Side-chain substitutions in a minibinder against a bacterial hydrogenase maturation protease

The site on this bacterial hydrogenase maturation protease mixes leucine and methionine side chains with charged groups of both signs. A binder has to cover the nonpolar surface while leaving each nearby charge with either a partner or access to water. All structures and binding effects described here come from computation rather than experiment.

Target sequence: MDFTAAHTAPYAHPAPEARAKRVVVLALGNDILCDDGVGLFAARALRERYGDRAEIIETGEAGLALLELLEGYDAALILDATVTGKHPVGTVLEFAPEDFAVVRAPSPHYAGLPEVLDLARRMHLDFPRQIVILALEVEDPFTVREGLTPATAAAFPRFVAEAERRLQELLTSAKEA

Starting binder, 79 residues: MSERLKKAYPIVLEGMEILIEYYEKKDPEVAEYLKVFLERLKRSYENGNEKALKRIMKFIIKILKKNKERMLKELEEAQ

A model of the two together, with the target as the first chain:
Amino acid sequence: MDFTAAHTAPYAHPAPEARAKRVVVLALGNDILCDDGVGLFAARALRERYGDRAEIIETGEAGLALLELLEGYDAALILDATVTGKHPVGTVLEFAPEDFAVVRAPSPHYAGLPEVLDLARRMHLDFPRQIVILALEVEDPFTVREGLTPATAAAFPRFVAEAERRLQELLTSAKEA
Amino acid sequence: MSERLKKAYPIVLEGMEILIEYYEKKDPEVAEYLKVFLERLKRSYENGNEKALKRIMKFIIKILKKNKERMLKELEEAQ
Repeated sequence: MDFTAAHTAPYAHPAPEARAKRVVVLALGNDILCDDGVGLFAARALRERYGDRAEIIETGEAGLALLELLEGYDAALILDATVTGKHPVGTVLEFAPEDFAVVRAPSPHYAGLPEVLDLARRMHLDFPRQIVILALEVEDPFTVREGLTPATAAAFPRFVAEAERRLQELLTSAKEA
Repeated sequence: MSERLKKAYPIVLEGMEILIEYYEKKDPEVAEYLKVFLERLKRSYENGNEKALKRIMKFIIKILKKNKERMLKELEEAQ
């Protein structure tokens, strides 16, 4: 009996999972609205190095569209701009999904994320169990203009570095049940 | 618009209408959200936006399949 392909280690180690962890980077915003594009620009900066290991999606859509964009992934990194008025421009803020509806910048992109998560649960959809939300406190997400304000641009490298650190954590951590 | 999409559209539409009716009894809030997805399906079809239609239809089909399995299990348990 030789089709066991005898080697030095005949028993197979239990595989931790049947399929690879699926990670999405979801950048929210509009790159014709000044600093509102900062999440999109960060995703573009990540795409060169991480586009073969994570799906990277840019969208100006909000609300229930997030349900279809996030369905089927194990983990999500969400990148956005915020204007809380409570932090200096350039502050990188991290939110838990449940905190998201409480602290909202005047940005239509976030409408209903807690409701989206509740709906995904109630509809029994495959939805990420790990969700990291990074938002940069920006100066001006309202003016119709391409490109970042100088104040926001000064913080951009740090925003990208933090986004990269969290993406690497999601890519290397085990799936959560 | 492709013939596959034209043939699939009325089937998916009917499936969504049935699912919405089911949720109106089970969870009316979910039913209201499903109506939003139904409206997006209709708009994508009416506008001839084939890319958007394929995306939303694929998502709706996933919803229908997961709920069909659950609805059938409920019917078996209720006998």

The starting binder docks mainly through its second and third helices. Its V30, Y33, V36, F37, F59 and I63 cover a patch formed by target L64, L67, L119, M123 and L125. Around this patch, binder D27 and E29 pair with target R122, while binder R40, R55, K62 and K66 meet the target's acidic E61, E68, E71 and D126. Each design is compared with the best so far, called the reference. All substitutions are in the binder.

For R40D/I63L, the predicted effect is negative. R40 in helix 2 bridges target E61 and E68, whereas D40 only grazes target H109, and an acid is probably a poor neighbor for those glutamates. L63 keeps the contact with target M123 and adds L125, but binder K66 loses its salt bridge to target D126. The starting binder remains the reference.

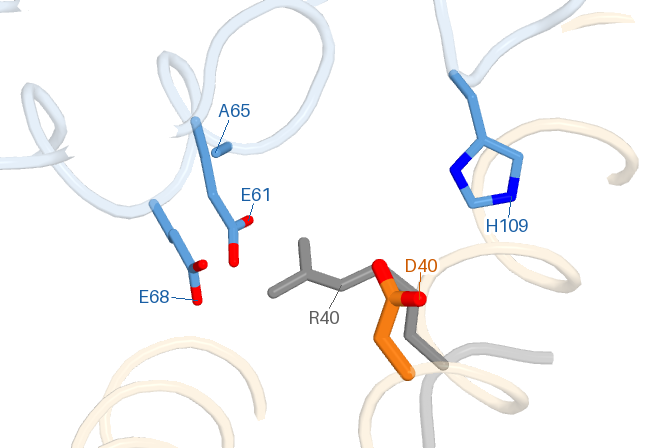
R40D near target E61, A65, E68 and H109, with the old side chain gray, the new one orange and target residues blue. Only one of the repeated predictions is pictured each time, with dashes for its possible hydrogen bonds; the description keeps to bonds found in a majority of the models.

V30Y/K62R has a strongly negative predicted effect, and no reliable complex emerges. In the reference, V30 nestles against target L119, R122 and M123, and K62 pairs with target E71. Arginine preserves the charge, so crowding by the much larger tyrosine is the likelier cause.

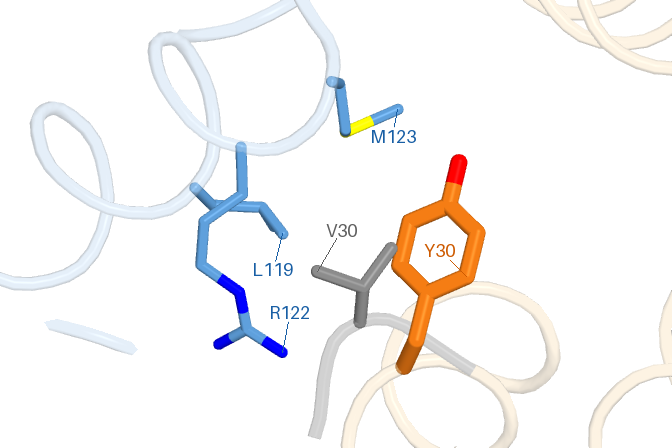
V30Y with target L119, R122 and M123.

With I56H, the predicted effect is positive. The helix 3 isoleucine only brushes target E68, while histidine forms hydrogen bonds to that residue, including a backbone one. A polar partner appears to suit this glutamate better than a hydrocarbon, and here the gain belongs to a single substitution. This design becomes the reference.

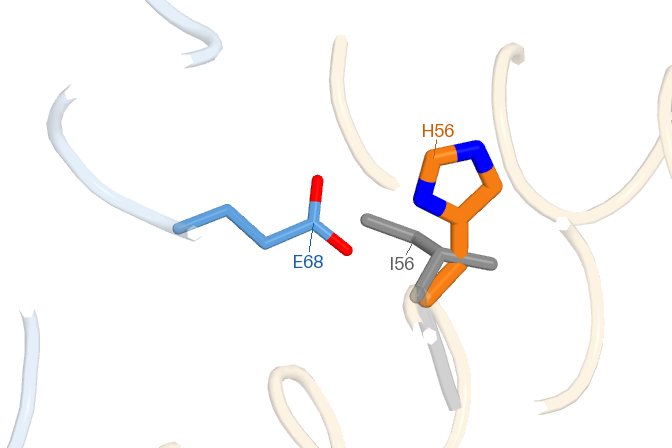
I56H beside target E68, with the old binder superposed on the new pose.

The predicted effect of D27N/R40H is strongly negative, leaving the docking uncertain. Loop residue D27 had paired with target R122, and R40 with target E61 and E68. Asparagine is neutral and histidine is short and mostly uncharged, so the design plausibly gives up charge pairing on both sides of the patch.

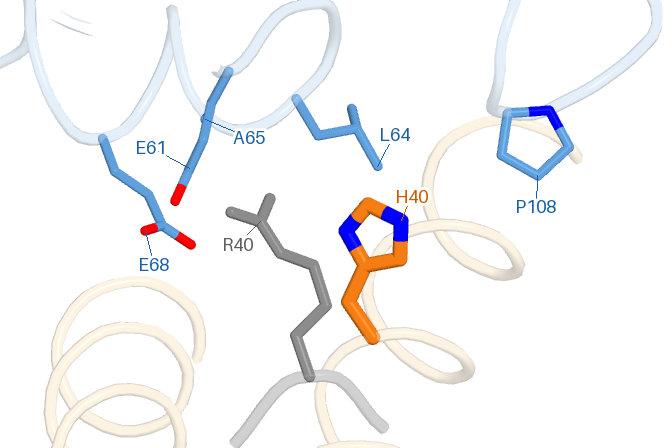
R40H among target E61, L64, A65, E68 and P108.

R55K/H56T gives a negative predicted effect. K55 still lies against target E68 but lacks the arginine's salt bridges to E61 and E68, and T56 makes no lasting contact in place of the histidine's hydrogen bonds. The binder's R40 and K66 also lose bridges to target E61 and D126, respectively. These losses seem to outweigh new contacts from binder I63 to target L125 and from binder N67 to the target M123 backbone.

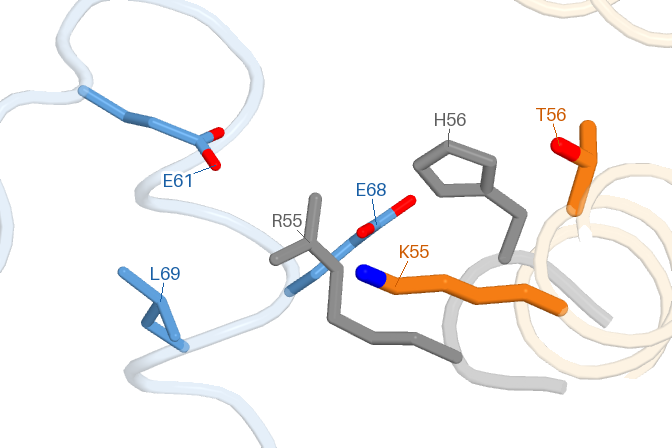
R55K/H56T with target E61, E68 and L69.

For I63S/L72K, the predicted effect is neutral, and the reference stays. Serine only skims target M123 and L125, where isoleucine had rested on M123, and position 72 has no stable target contact either way. The salt bridges of binder R40 and K66 also disappear. The contacts do not explain why these losses cost so little.

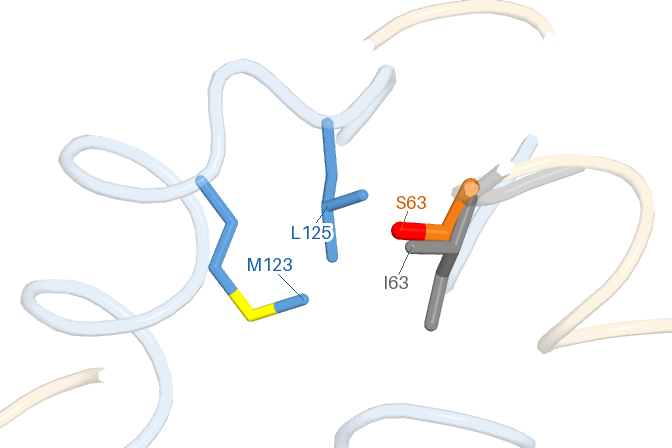
I63S next to target M123 and L125.

Y23A/E29F is predicted to have a large negative effect, with no dependable binding mode. E29 had both lain against target R122 and paired with its charge, which phenylalanine cannot do. Y23 in helix 1 had only lightly touched target R122, M123 and H124, but its ring may also support the binder's fold.

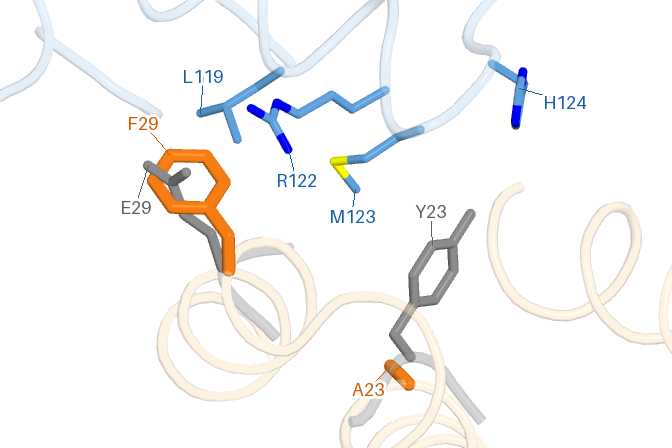
Y23A/E29F with target L119, R122, M123 and H124.

With R55P/I63T, the predicted effect is strongly negative and the binder cannot be placed with confidence. Proline removes the salt bridges from R55 to target E61 and E68 and may distort helix 3. Threonine puts a hydroxyl near target M123, but since serine was tolerated there, proline is the stronger suspect.

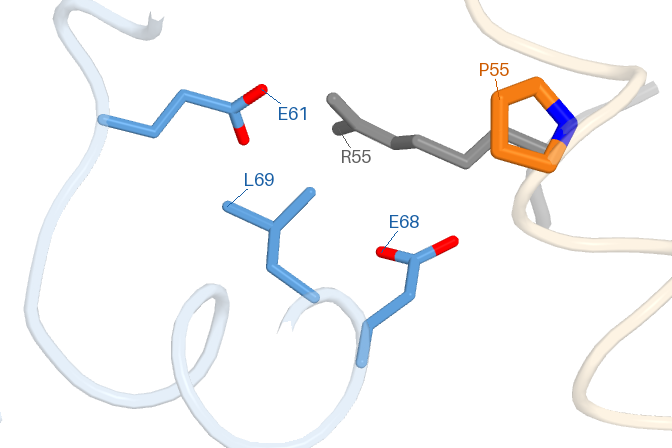
R55P with target E61, E68 and L69, the variant superposed on the earlier pose.

H56Q/K62R has a positive predicted effect. R62 keeps the lysine's salt bridge to target E71, while Q56 trades the histidine's hydrogen bonds for a glancing contact with target E68. Binder F37 moves from target L67 to E68 and binder I63 gains target L125, but binder V30 and K66 lose target R122 and D126, respectively. These mixed changes do not clearly account for the gain, although arginine's broad charged group may suit E71. Both substitutions enter the reference.

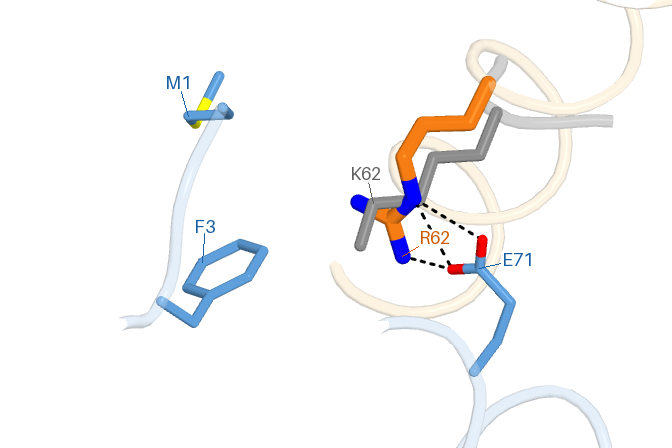
K62R with target M1, F3 and E71.

The predicted effect of E29D/F59D is strongly negative, and no trustworthy pose is found. F59 had spanned target L67, E68, E71 and L125, so aspartate likely strips nonpolar cover while placing a negative charge between glutamates. E29 had paired with target R122 despite lying near the like charge of target D118, and the shorter aspartate may reach the arginine less well.

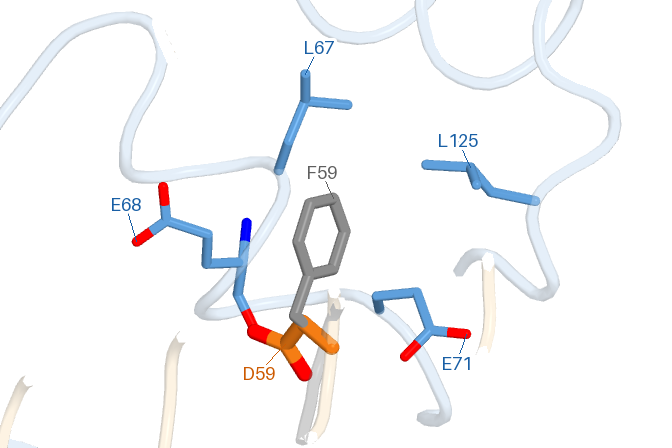
F59D with target L67, E68, E71 and L125, the variant superposed on the earlier pose.

For Y33N/R40Y/I63L, the predicted effect is strongly negative, with the complex left unresolved. Y33 had covered target L64, L67, L119 and M123, a surface that a small polar asparagine is unlikely to fill. Tyrosine at 40 cannot replace the salt bridges to target E61 and E68. Exchanging isoleucine for leucine beside target M123 and L125 is chemically milder, though its share is unknown.

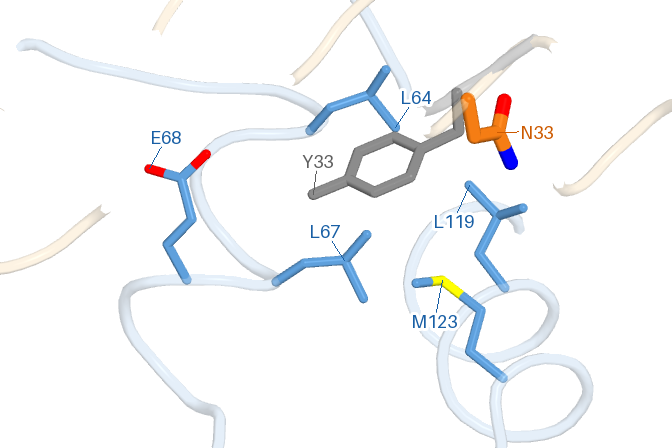
Y33N with target L64, L67, E68, L119 and M123, the variant superposed on the earlier pose.

K54E/I63V produces a positive predicted effect. Neither lysine nor glutamate at 54 holds a target contact, and V63 meets target M123 and L125 as isoleucine did. The binder shifts, and its K66 regains the salt bridge to target D126. The smaller valine may let helix 3 settle differently, but the charge reversal could also contribute. The reference now carries both.

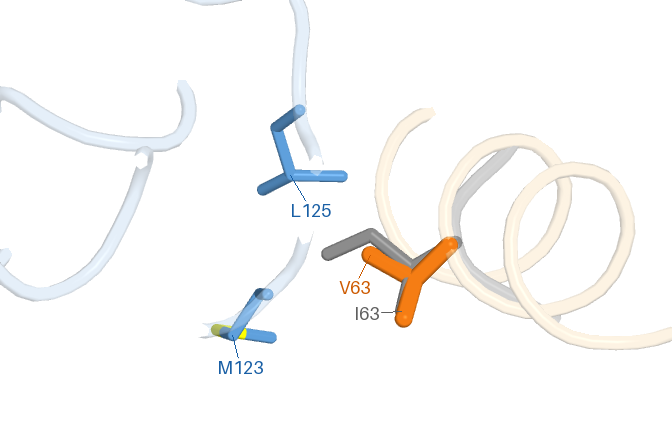
I63V beside target M123 and L125, with the old binder superposed on the new pose.

Y23E/D27E has a large negative predicted effect. E27 preserves the salt bridge to target R122, while E23 loses the tyrosine's light contacts with target R122, M123 and H124. In the shifted pose, binder V36 and F37 gain target L64 and binder V30 gains target R122, but V30 and Y33 both leave target M123, and Y33 also leaves target L67. Poorer coverage of the nonpolar patch may explain the decline.

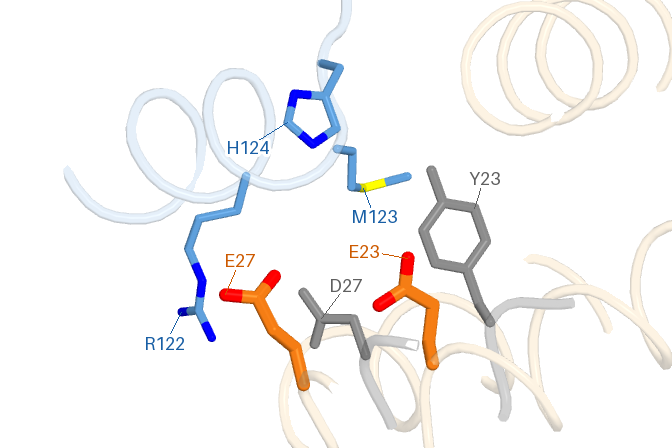
Y23E/D27E with target R122, M123 and H124.

With G15L/Q56H/K58G, the predicted effect is positive. H56 restores the hydrogen bonds to target E68 and lies against it, where glutamine made little contact. As the pose adjusts, binder R55 gains packing and a salt bridge with E68, and binder N67 hydrogen-bonds to the target M123 backbone. Positions 15 and 58 have no persistent target contact before or after, though they may influence the fold. The result agrees with I56H without isolating histidine, and all three substitutions are carried forward.

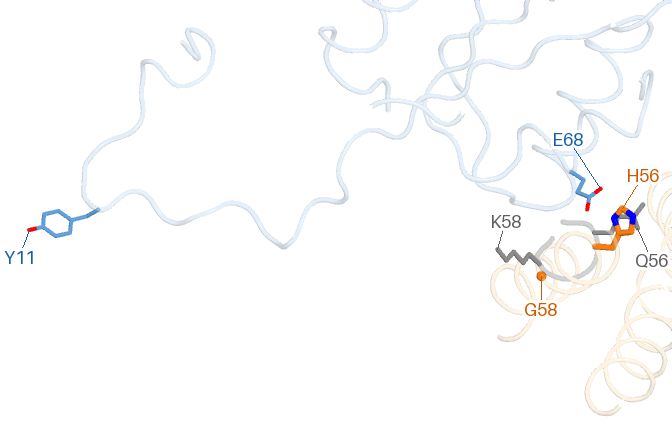
Q56H/K58G with target Y11 and E68.

The predicted effect of V30I/F37P/M57V is strongly negative. I30 adds target R122 to the valine's contact with M123, and binder L34 also reaches M123. However, P37 retains little of the phenylalanine's packing on target E68, binder R40 loses its bridge to E68, and binder R55 and E29 lose packing on E68 and R122, respectively. Position 57 stays off the interface. Proline within helix 2 is a plausible source of the disruption.

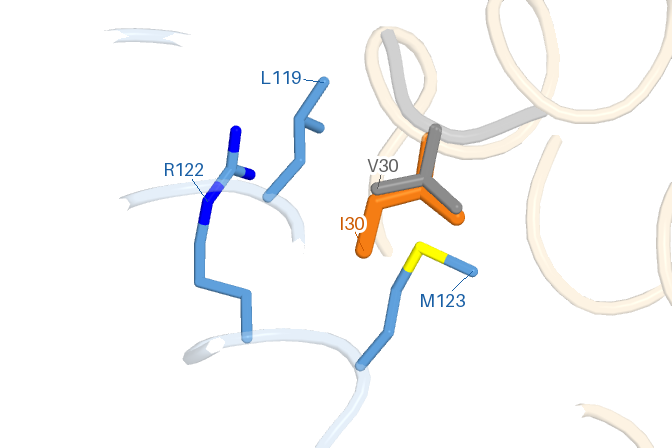
V30I with target L119, R122 and M123, the old binder superposed on the new pose.

The best design overall carries G15L/K54E/I56H/K58G/K62R/I63V. Its predicted effect relative to the start is strongly positive, and its interface is modelled with confidence.

Final binder: MSERLKKAYPIVLELMEILIEYYEKKDPEVAEYLKVFLERLKRSYENGNEKALERHMGFIIRVLKKNKERMLKELEEAQ

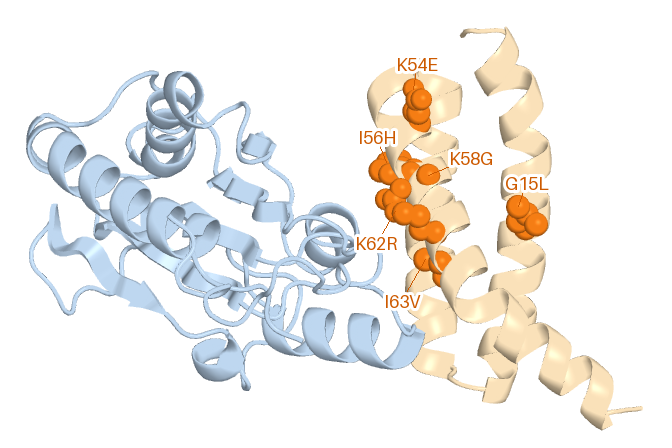
The final complex, with the target pale blue, the binder pale orange and side chains that differ from the start as orange spheres.

The predictions favor a binder that covers target L64, L67, L119, M123 and L125 with aromatic rings at 33 and 59 and compact nonpolar side chains at 30 and 63, although 63 also tolerates serine. On the acidic side, they favor arginine at 40 and 55 for target E61 and E68, F37 against E68, and a hydrogen-bonding histidine at 56, the only substitution tested alone. Binder R62 and K66 complement target E71 and D126, while binder D27 and E29 supply the acids for target R122. The predictions disfavor designs that remove these charges at 27, 29, 40 or 55, put proline in the contacting helices, enlarge V30 to tyrosine, or replace the rings at 23, 33 or 59 with small or acidic residues. Because those substitutions were made in combination, their individual costs remain inferences.